Target, a bacterial virulence factor domain-containing protein: MPQLITIYWRDIPSQVIAKHGRKSAKVRLSARFQEAIDKAAMRAGRQGSDEYLEDWRRAYEDCGPDLEEKANTRAQALETQFSDDELKRYVKAKGLTPEANPNNTLIKSIQKK

Starting binder, an antibody Fv: VH: EVQLQQSGPELVKPGASVKVSCKASGYTFTSYITYWVKQSHGKSLEWIGYILPHFGGGSYNQKFKGKATLTVDKSSSTAFMHLNSLTSEDSAVYYCARMDPEMGLDADYWGQGTSVTVSS VL: DIVLTQSPASLAVSLGQRATISCKASQSVNENGAHHRNWYQQKPGQPPKLLIYADDFLQSAIPARFSGSGSGTDFTLNIHPVQEEDAATYYCQQSSKRSSTFGGGTKLEIK

Predicted complex (target, then binder):
Amino acid sequence: MPQLITIYWRDIPSQVIAKHGRKSAKVRLSARFQEAIDKAAMRAGRQGSDEYLEDWRRAYEDCGPDLEEKANTRAQALETQFSDDELKRYVKAKGLTPEANPNNTLIKSIQKK
Amino acid sequence: EVQLQQSGPELVKPGASVKVSCKASGYTFTSYITYWVKQSHGKSLEWIGYILPHFGGGSYNQKFKGKATLTVDKSSSTAFMHLNSLTSEDSAVYYCARMDPEMGLDADYWGQGTSVTVSS
Amino acid sequence: DIVLTQSPASLAVSLGQRATISCKASQSVNENGAHHRNWYQQKPGQPPKLLIYADDFLQSAIPARFSGSGSGTDFTLNIHPVQEEDAATYYCQQSSKRSSTFGGGTKLEIK
Repeated sequence: MPQLITIYWRDIPSQVIAKHGRKSAKVRLSARFQEAIDKAAMRAGRQGSDEYLEDWRRAYEDCGPDLEEKANTRAQALETQFSDDELKRYVKAKGLTPEANPNNTLIKSIQKK
Repeated sequence: EVQLQQSGPELVKPGASVKVSCKASGYTFTSYITYWVKQSHGKSLEWIGYILPHFGGGSYNQKFKGKATLTVDKSSSTAFMHLNSLTSEDSAVYYCARMDPEMGLDADYWGQGTSVTVSS
Repeated sequence: DIVLTQSPASLAVSLGQRATISCKASQSVNENGAHHRNWYQQKPGQPPKLLIYADDFLQSAIPARFSGSGSGTDFTLNIHPVQEEDAATYYCQQSSKRSSTFGGGTKLEIK
């Protein structure tokens, strides 16, 4: 079964790989994603080489057979999903999805009301 | 085109120091780990350590702590390895390589190697 | 730290046949469902060249006759059919986010 693999630093994506057997297609996202990852790592105090590497992860899902099409389509969807403003929100959340971050301001506001 | 250009061979006396350079081109230097490997004549590869150029921090194989110091100059996209207090056991070919932090932690592009010979 | 035992140390294979090189780690590293086990080829006077990464991903421009697999603490490199240009020394590697280890090497000769 072909697989679509998204590579993340915490919750910020960096690239997409579609793989079936020995064949693969790889698409790296635009430079603004790596810039956001770098900023998030510094904000999180994870900028040491060991700490930085610990937070990389992969997400796997099954995909159809056209590897290049699947990788490009997913990469474009990620480019659209993560506007510059959205990346800034992830940076403020130290690379985590804002709703999942325990320091999220919205969570604190809800607790007061 | 990805390239890692290393400095030339070094012939040095015991007790001296040497600094090997590794100039990167054809990729975003700060997005990849620069990885250093020692290969003594006729022997296997030994990991020395790595450095992430953006943050400047490194991690070392315990065997090379105190022997090797890894640094970077981001403005010239150049990594450096300093070896101190050289002995004949330090005679080897030293490689720098680019390591992908995201998939296999694999060294996908290598420098040509720098021969260091410690002799009288 | 992890020790990689690579076998055999040398191997002579007839042209067109199969070469199988194995590597056994003293302990497996699984980082969030990922294995960081790689294979390199080195010819005299040249730096190592990456063949296989992450167990079974074929590096760009490497021929499909090279393949990798892994299970538990064991991982292998397979070359089929072997060609004359495959005469080289092969190294396995297991990496983690904190360390990296290479096998002792396997010299492949063509009979």

The site spans a helical face of the target, including Gln34, Asp38, Ser49, Tyr52 and Leu53, and neighbouring strands bearing Ile7, Gln15, Arg28 and Trp56. At the start, heavy-chain CDR-H2 lies against the helices and CDR-H3 reaches the strands, while the light chain meets target Lys19, Arg22, Asp50 and Glu54 at the edges. Residues are numbered sequentially along each chain, not by an antibody scheme.

Every structure and binding outcome here is computed, and nothing has been measured. Each variant is compared with the parent sequence, meaning the best design up to that point.

## Heavy-chain 50, light-chain 33

Briefly, what do heavy-chain Tyr50→Asn and light-chain Gly33→Leu do to predicted binding? Next to nothing.

In CDR-H2, Tyr50 rests on target Ser49 and Leu53 and hydrogen-bonds to Asp50, whereas the shorter Asn only grazes Ser49. Heavy-chain Leu105 picks up target Leu53, which may compensate. The new leucine in CDR-L1 finds no steady partner.

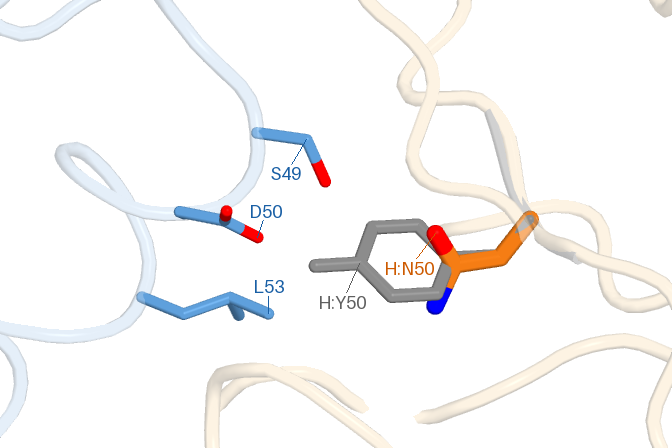
Heavy-chain Tyr50→Asn, old side chain gray and new orange, with target Ser49, Asp50 and Leu53 in blue. Here and below, any dashes link polar atoms that lie close in one sampled model; some don't hold up in repeat predictions, and the text doesn't count them.

## Heavy-chain 51 and 102, light-chain 34

Do heavy-chain Ile51→Arg and Glu102→Tyr, with light-chain Ala34→Asn, leave binding better or worse? Neither; predicted binding looks about equal.

In CDR-H3, Glu102 lies against target Ile7 and Trp56, hydrogen-bonds to Ser14 and Gln15, and forms a salt bridge with Arg28. Tyr trades this network for nonpolar contact with Ile7 and Ile17, so the acid seems dispensable. Heavy-chain position 51 has no steady contact either way, and light-chain Asn34 loses alanine's contact with target Arg58.

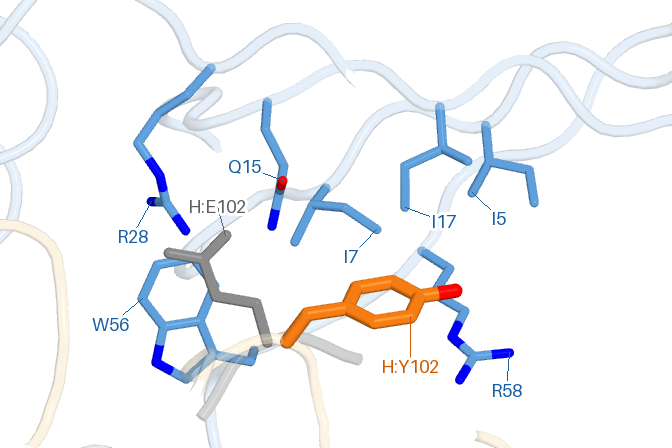
Heavy-chain Glu102→Tyr among target residues including Ile7, Gln15, Ile17, Arg28 and Trp56.

## Heavy-chain 58, light-chain 33

Would heavy-chain Gly58→Val with light-chain Gly33→Ser be a step backward? No, the prediction is more like standing still.

Gly58 only brushes target Ser49, while Val58 hydrogen-bonds to it through the main chain, a bond that needs no particular side chain. Light-chain Ser33 gives up glycine's faint contact with target Tyr60.

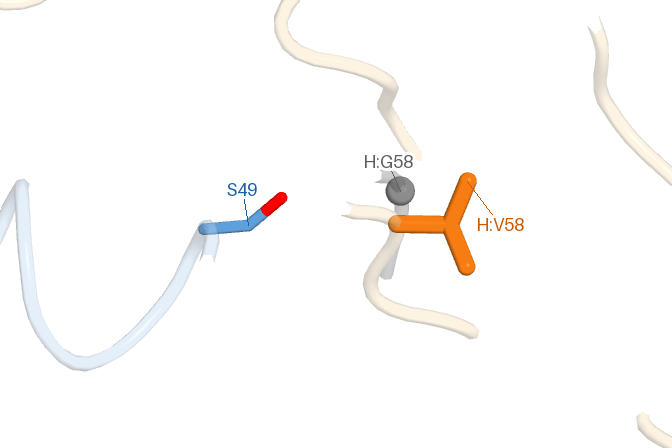
Heavy-chain Gly58→Val beside target Ser49.

## Heavy-chain 55 and 102

What do heavy-chain Phe55→Thr and Glu102→Ser mean for binding? No predicted effect.

The Phe55 ring in CDR-H2 covers target Ala41, Met42, Gln47 and Tyr52. The smaller Thr keeps Met42 and Gln47 and adds a hydrogen bond to the Gln47 backbone. Ser102 retains target Gln15 and Trp56 without the salt bridge. New packing by heavy-chain Leu52, Pro101 and Leu105 may offset the losses.

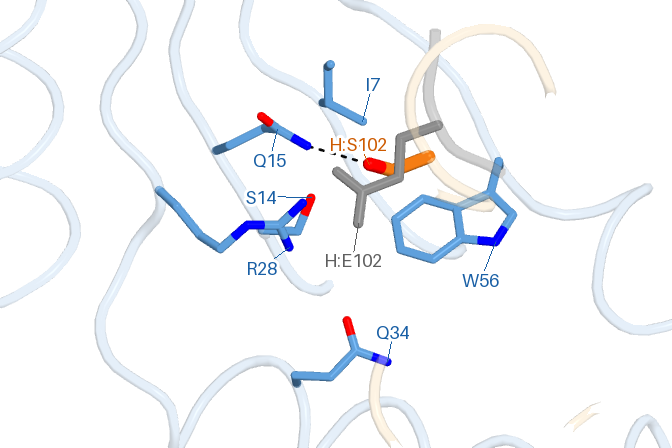
Heavy-chain Glu102→Ser with target residues including Ser14, Gln15, Arg28 and Trp56.

## Heavy-chain 57, light-chain 36

Is binding better or worse with heavy-chain Gly57→Asp and light-chain His36→Leu? Neither; the two designs are predicted to bind about equally.

Asp57 keeps glycine's main-chain hydrogen bond to target Ser49, but its carboxylate gains no partner. Light-chain position 36 only skims target Arg58, whether as His or Leu.

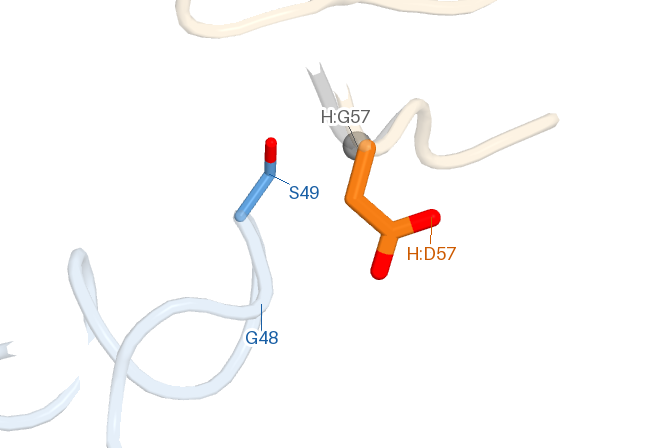
Heavy-chain Gly57→Asp near target Gly48 and Ser49.

## Heavy-chain 31, light-chain 57

Would heavy-chain Ser31→Val with light-chain Phe57→Ala set the binder back? Yes, predicted binding worsens.

In the parent sequence, Ser31 in CDR-H1 touches target Gln34, and Phe57 in CDR-L2 lies on target Ile5 and Lys19. The variant cannot be placed reliably on the target, so its contacts are unknown. Removing a broad ring from those largely nonpolar side chains is a plausible cause, but the two edits are not tested separately.

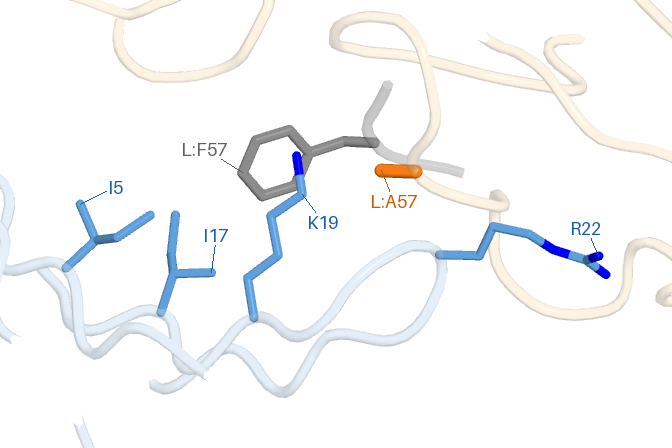
Light-chain Phe57→Ala with target Ile5, Ile17, Lys19 and Arg22.

## Heavy-chain 58, light-chain 32

In brief, how do heavy-chain Gly58→His and light-chain Asn32→Ile affect binding? Hardly at all, by prediction.

His58 makes the same main-chain bond to target Ser49 as valine does, suggesting that the side chain matters little here. Light-chain Asn32 has only glancing contact with target Glu54, Trp56 and Arg57, and Ile holds none of them steadily.

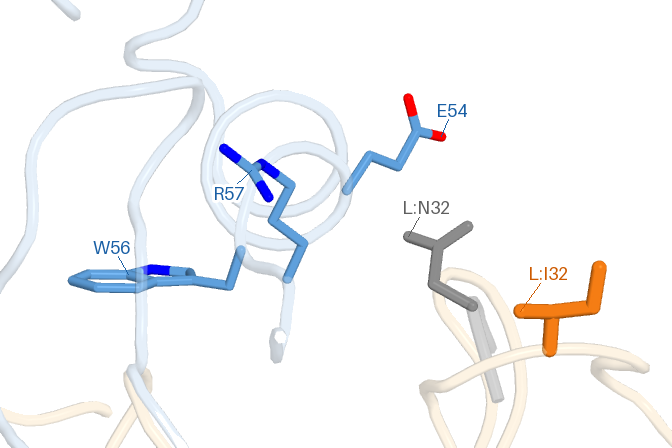
Light-chain Asn32→Ile near target Glu54, Trp56 and Arg57.

## Light-chain 30

Does light-chain Asn30→Arg leave binding better or worse than in the parent sequence? Neither; computed binding is about level.

Neither side chain at this CDR-L1 position makes steady contact, so the added charge has no evident partner. Nearby, light-chain Asn32 gains contacts with target Leu53 and Trp56, to no apparent benefit.

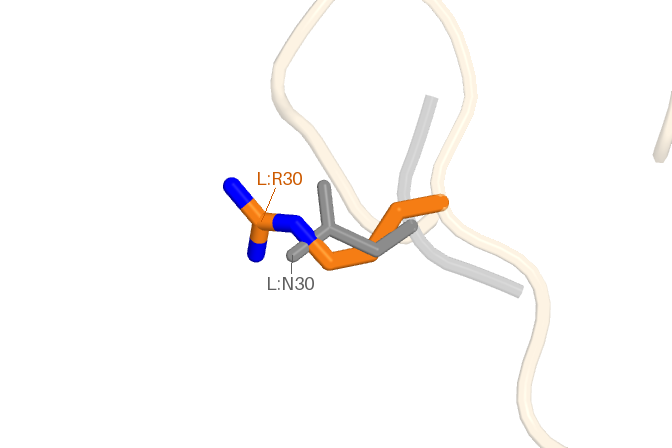
Light-chain Asn30→Arg, with no target residue close enough to be drawn.

## Light-chain 34 and 98

Would light-chain Ala34→Arg and Arg98→Tyr be a step backward? No, predicted binding stays where it is.

In CDR-L3, Arg98 forms salt bridges with target Asp50 and Glu54, while Tyr only brushes Glu54. Arg34 weakens alanine's contact with target Arg58. The contacts do not explain why these losses are tolerated, though exposed salt bridges often contribute little because water competes for the charges.

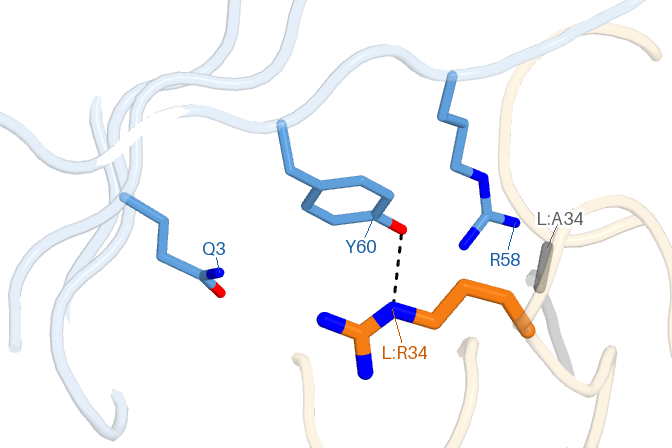
Light-chain Ala34→Arg near target Gln3, Arg58 and Tyr60.

## Heavy-chain 102

Briefly, what does heavy-chain Glu102→Lys do to predicted binding? It improves it.

Lys drops the hydrogen bonds and the salt bridge to target Arg28, and lies against Ile7, Ser14 and Trp56. Elsewhere, light-chain Tyr53 gains a hydrogen bond to target Lys26, and heavy-chain Leu105 meets target Leu53. Lysine's longer hydrocarbon stem may suit the nonpolar patch, but the contacts do not fully explain the gain. Lys102 enters the parent sequence.

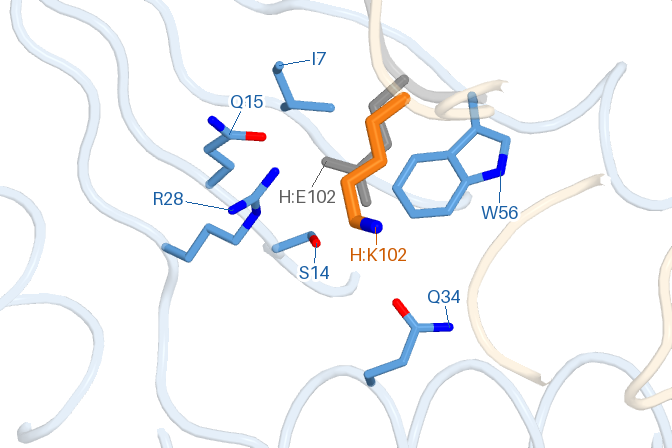
Heavy-chain Glu102→Lys with target residues including Ile7, Ser14, Arg28 and Trp56.

## Heavy-chain 54 and 57

Do heavy-chain His54→Val and Gly57→Ser leave binding better or worse? Better, and by a large predicted margin.

Val54 sits against target Asp38, as His does. Ser57 exchanges glycine's main-chain bond to target Ser49 for a hydrogen bond to the Gln47 backbone and contact with Gly48. A small hydroxyl may fit this target loop well, since the earlier Asp57 makes no such bond, but neither edit can be credited alone.

The gain comes even though heavy-chain Tyr50 loses its bond to target Asp50, light-chain Arg98 loses its salt bridge to Glu54, and heavy-chain Lys102 sits near the like charge of target Arg28. Both edits are carried forward.

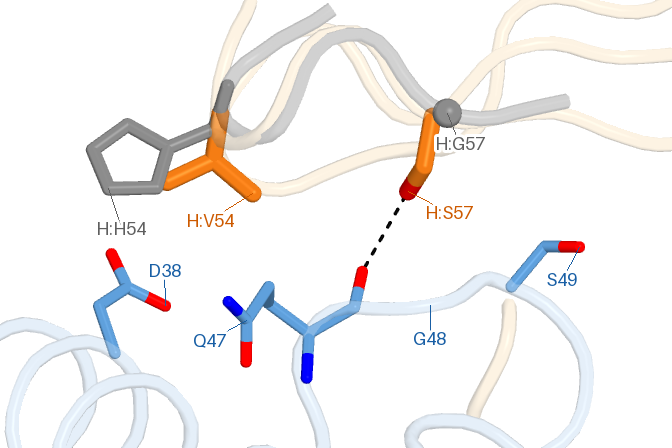
Heavy-chain Gly57→Ser and His54→Val with target Asp38, Gln47, Gly48 and Ser49.

## Heavy-chain 31 and 50

Would heavy-chain Ser31→Thr and Tyr50→Phe be a step backward? No, they are a predicted step forward.

Thr31 turns what is now a marginal contact with target Gln34 into a firm one. Phe50 keeps the ring against target Ser49 and Leu53 and sheds a hydroxyl that no longer bonds to Asp50. Either the extra methyl or the removal of an unpaired polar group could help. Both edits join the parent sequence.

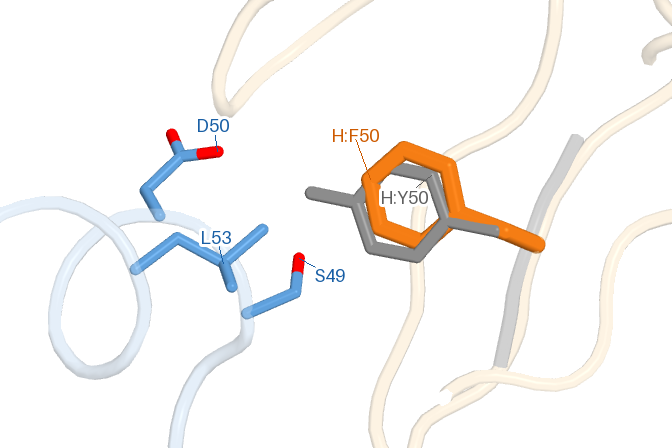
Heavy-chain Tyr50→Phe with target Ser49, Asp50 and Leu53.

## Heavy-chain 31 and 102, light-chain 53

What do heavy-chain Thr31→Phe and Lys102→Ser, with light-chain Tyr53→His, do to binding? They are predicted to improve it.

Phe31 spreads along the target helix, covering Ala31 and Glu35 as well as Gln34. Ser102 gives up target Ile7 and Ser14, keeps Trp56 and hydrogen-bonds to Gln15. Heavy-chain Asp100 now bonds to target Gln15 and pairs with Arg28, perhaps because lysine's positive charge is gone. In the light-chain framework, His53 loses tyrosine's hydrogen bond to target Lys26.

Ser102 also appears in an earlier neutral variant, so it is not clearly the source of the gain. All three edits are carried forward.

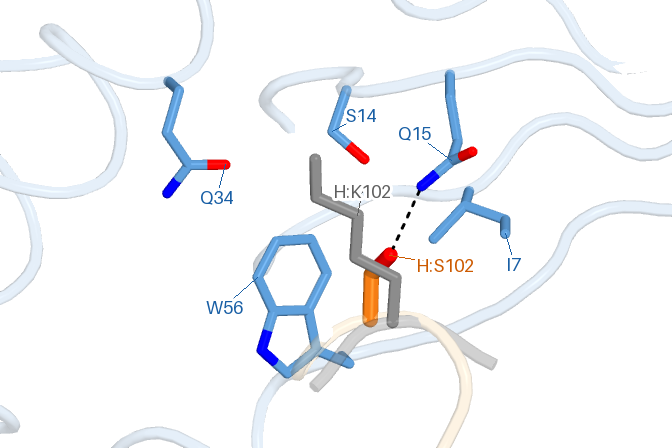
Heavy-chain Lys102→Ser with target residues including Ile7, Ser14, Gln15 and Trp56.

## Heavy-chain 59

Is binding better or worse with heavy-chain Ser59→Arg? Neither; modelled binding looks about equal.

Ser59 only skims target Ser49, while Arg reaches Asp50 and forms a salt bridge. Light-chain Arg98 loses its contact with that same aspartate, so one arginine may simply replace the other. The edit is not kept.

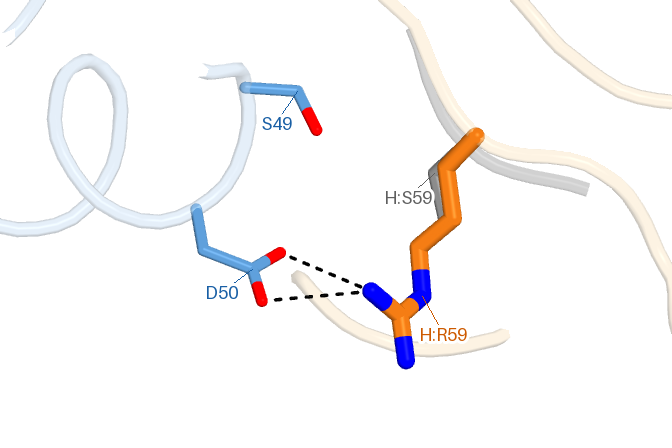
Heavy-chain Ser59→Arg near target Ser49 and Asp50.

## Light-chain 58

Would light-chain Leu58→Tyr cost the binder ground? No, it is predicted to stay level.

Both side chains at this CDR-L2 position lie against target Arg22. That arginine swaps a main-chain hydrogen bond from light-chain Ala64 for bonds from Ile62 and Pro63, apparently an even exchange. Leu58 stays.

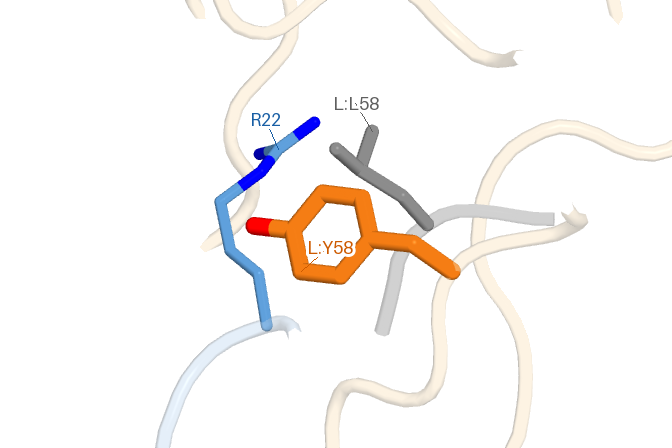
Light-chain Leu58→Tyr beside target Arg22.

## Heavy-chain 52

Briefly, what does heavy-chain Leu52→Asn do to predicted binding? It impairs it severely.

Leu52 in CDR-H2 nestles against target Ser49 and Tyr52, whereas Asn only grazes the tyrosine. New hydrogen bonds from heavy-chain Ser57 to target Ser49 do not make up for this. The two side chains are similar in size, so the likely cause is a polar amide where nonpolar packing is needed. Leu52 stays.

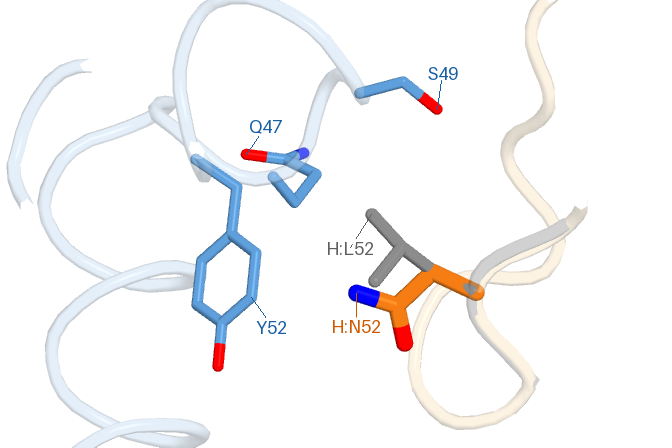
Heavy-chain Leu52→Asn with target Gln47, Ser49 and Tyr52.

## What the predictions favor

The best design overall has this sequence: VH: EVQLQQSGPELVKPGASVKVSCKASGYTFTFYITYWVKQSHGKSLEWIGFILPVFGSGSYNQKFKGKATLTVDKSSSTAFMHLNSLTSEDSAVYYCARMDPSMGLDADYWGQGTSVTVSS VL: DIVLTQSPASLAVSLGQRATISCKASQSVNENGAHHRNWYQQKPGQPPKLLIHADDFLQSAIPARFSGSGSGTDFTLNIHPVQEEDAATYYCQQSSKRSSTFGGGTKLEIK

It differs from the start by heavy-chain Ser31→Phe, Tyr50→Phe, His54→Val, Gly57→Ser and Glu102→Ser, and light-chain Tyr53→His. Its interface is modelled with confidence, and its predicted binding is far better than that of the starting binder.

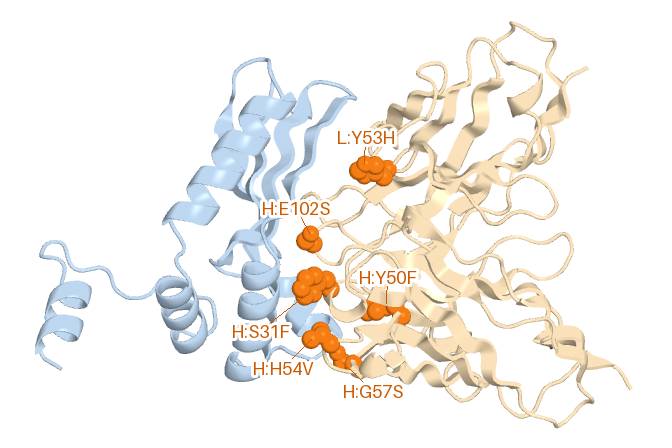
The whole final complex, target pale blue and binder pale orange, with side chains that differ from the start as orange spheres.

The predictions favor nonpolar heavy-chain side chains over the target's helical face. The clearest case is Leu52 against target Ser49 and Tyr52. Around it, the best design places Phe50 on target Leu53, Val54 on Asp38, Phe55 over Ala41 and Met42, and Phe31 along Ala31 to Glu35, with a small hydroxyl at heavy-chain 57 bonding to the target Gln47 backbone. Apart from Leu52, these residues are tested only in combinations, and positions 50 and 55 tolerate smaller polar replacements early on.

On the strands, the predictions favor Lys or Ser over the starting Glu at heavy-chain 102, beside target Trp56. With Ser there, heavy-chain Asp100 pairs with target Arg28. Light-chain Phe57 against target Lys19 is probably worth keeping.

The main things to avoid are a polar residue such as Asn at heavy-chain 52 and, less certainly, removing the ring at light-chain 57. Edits in CDR-L1 and extra salt bridges to target Asp50 bring no predicted gain.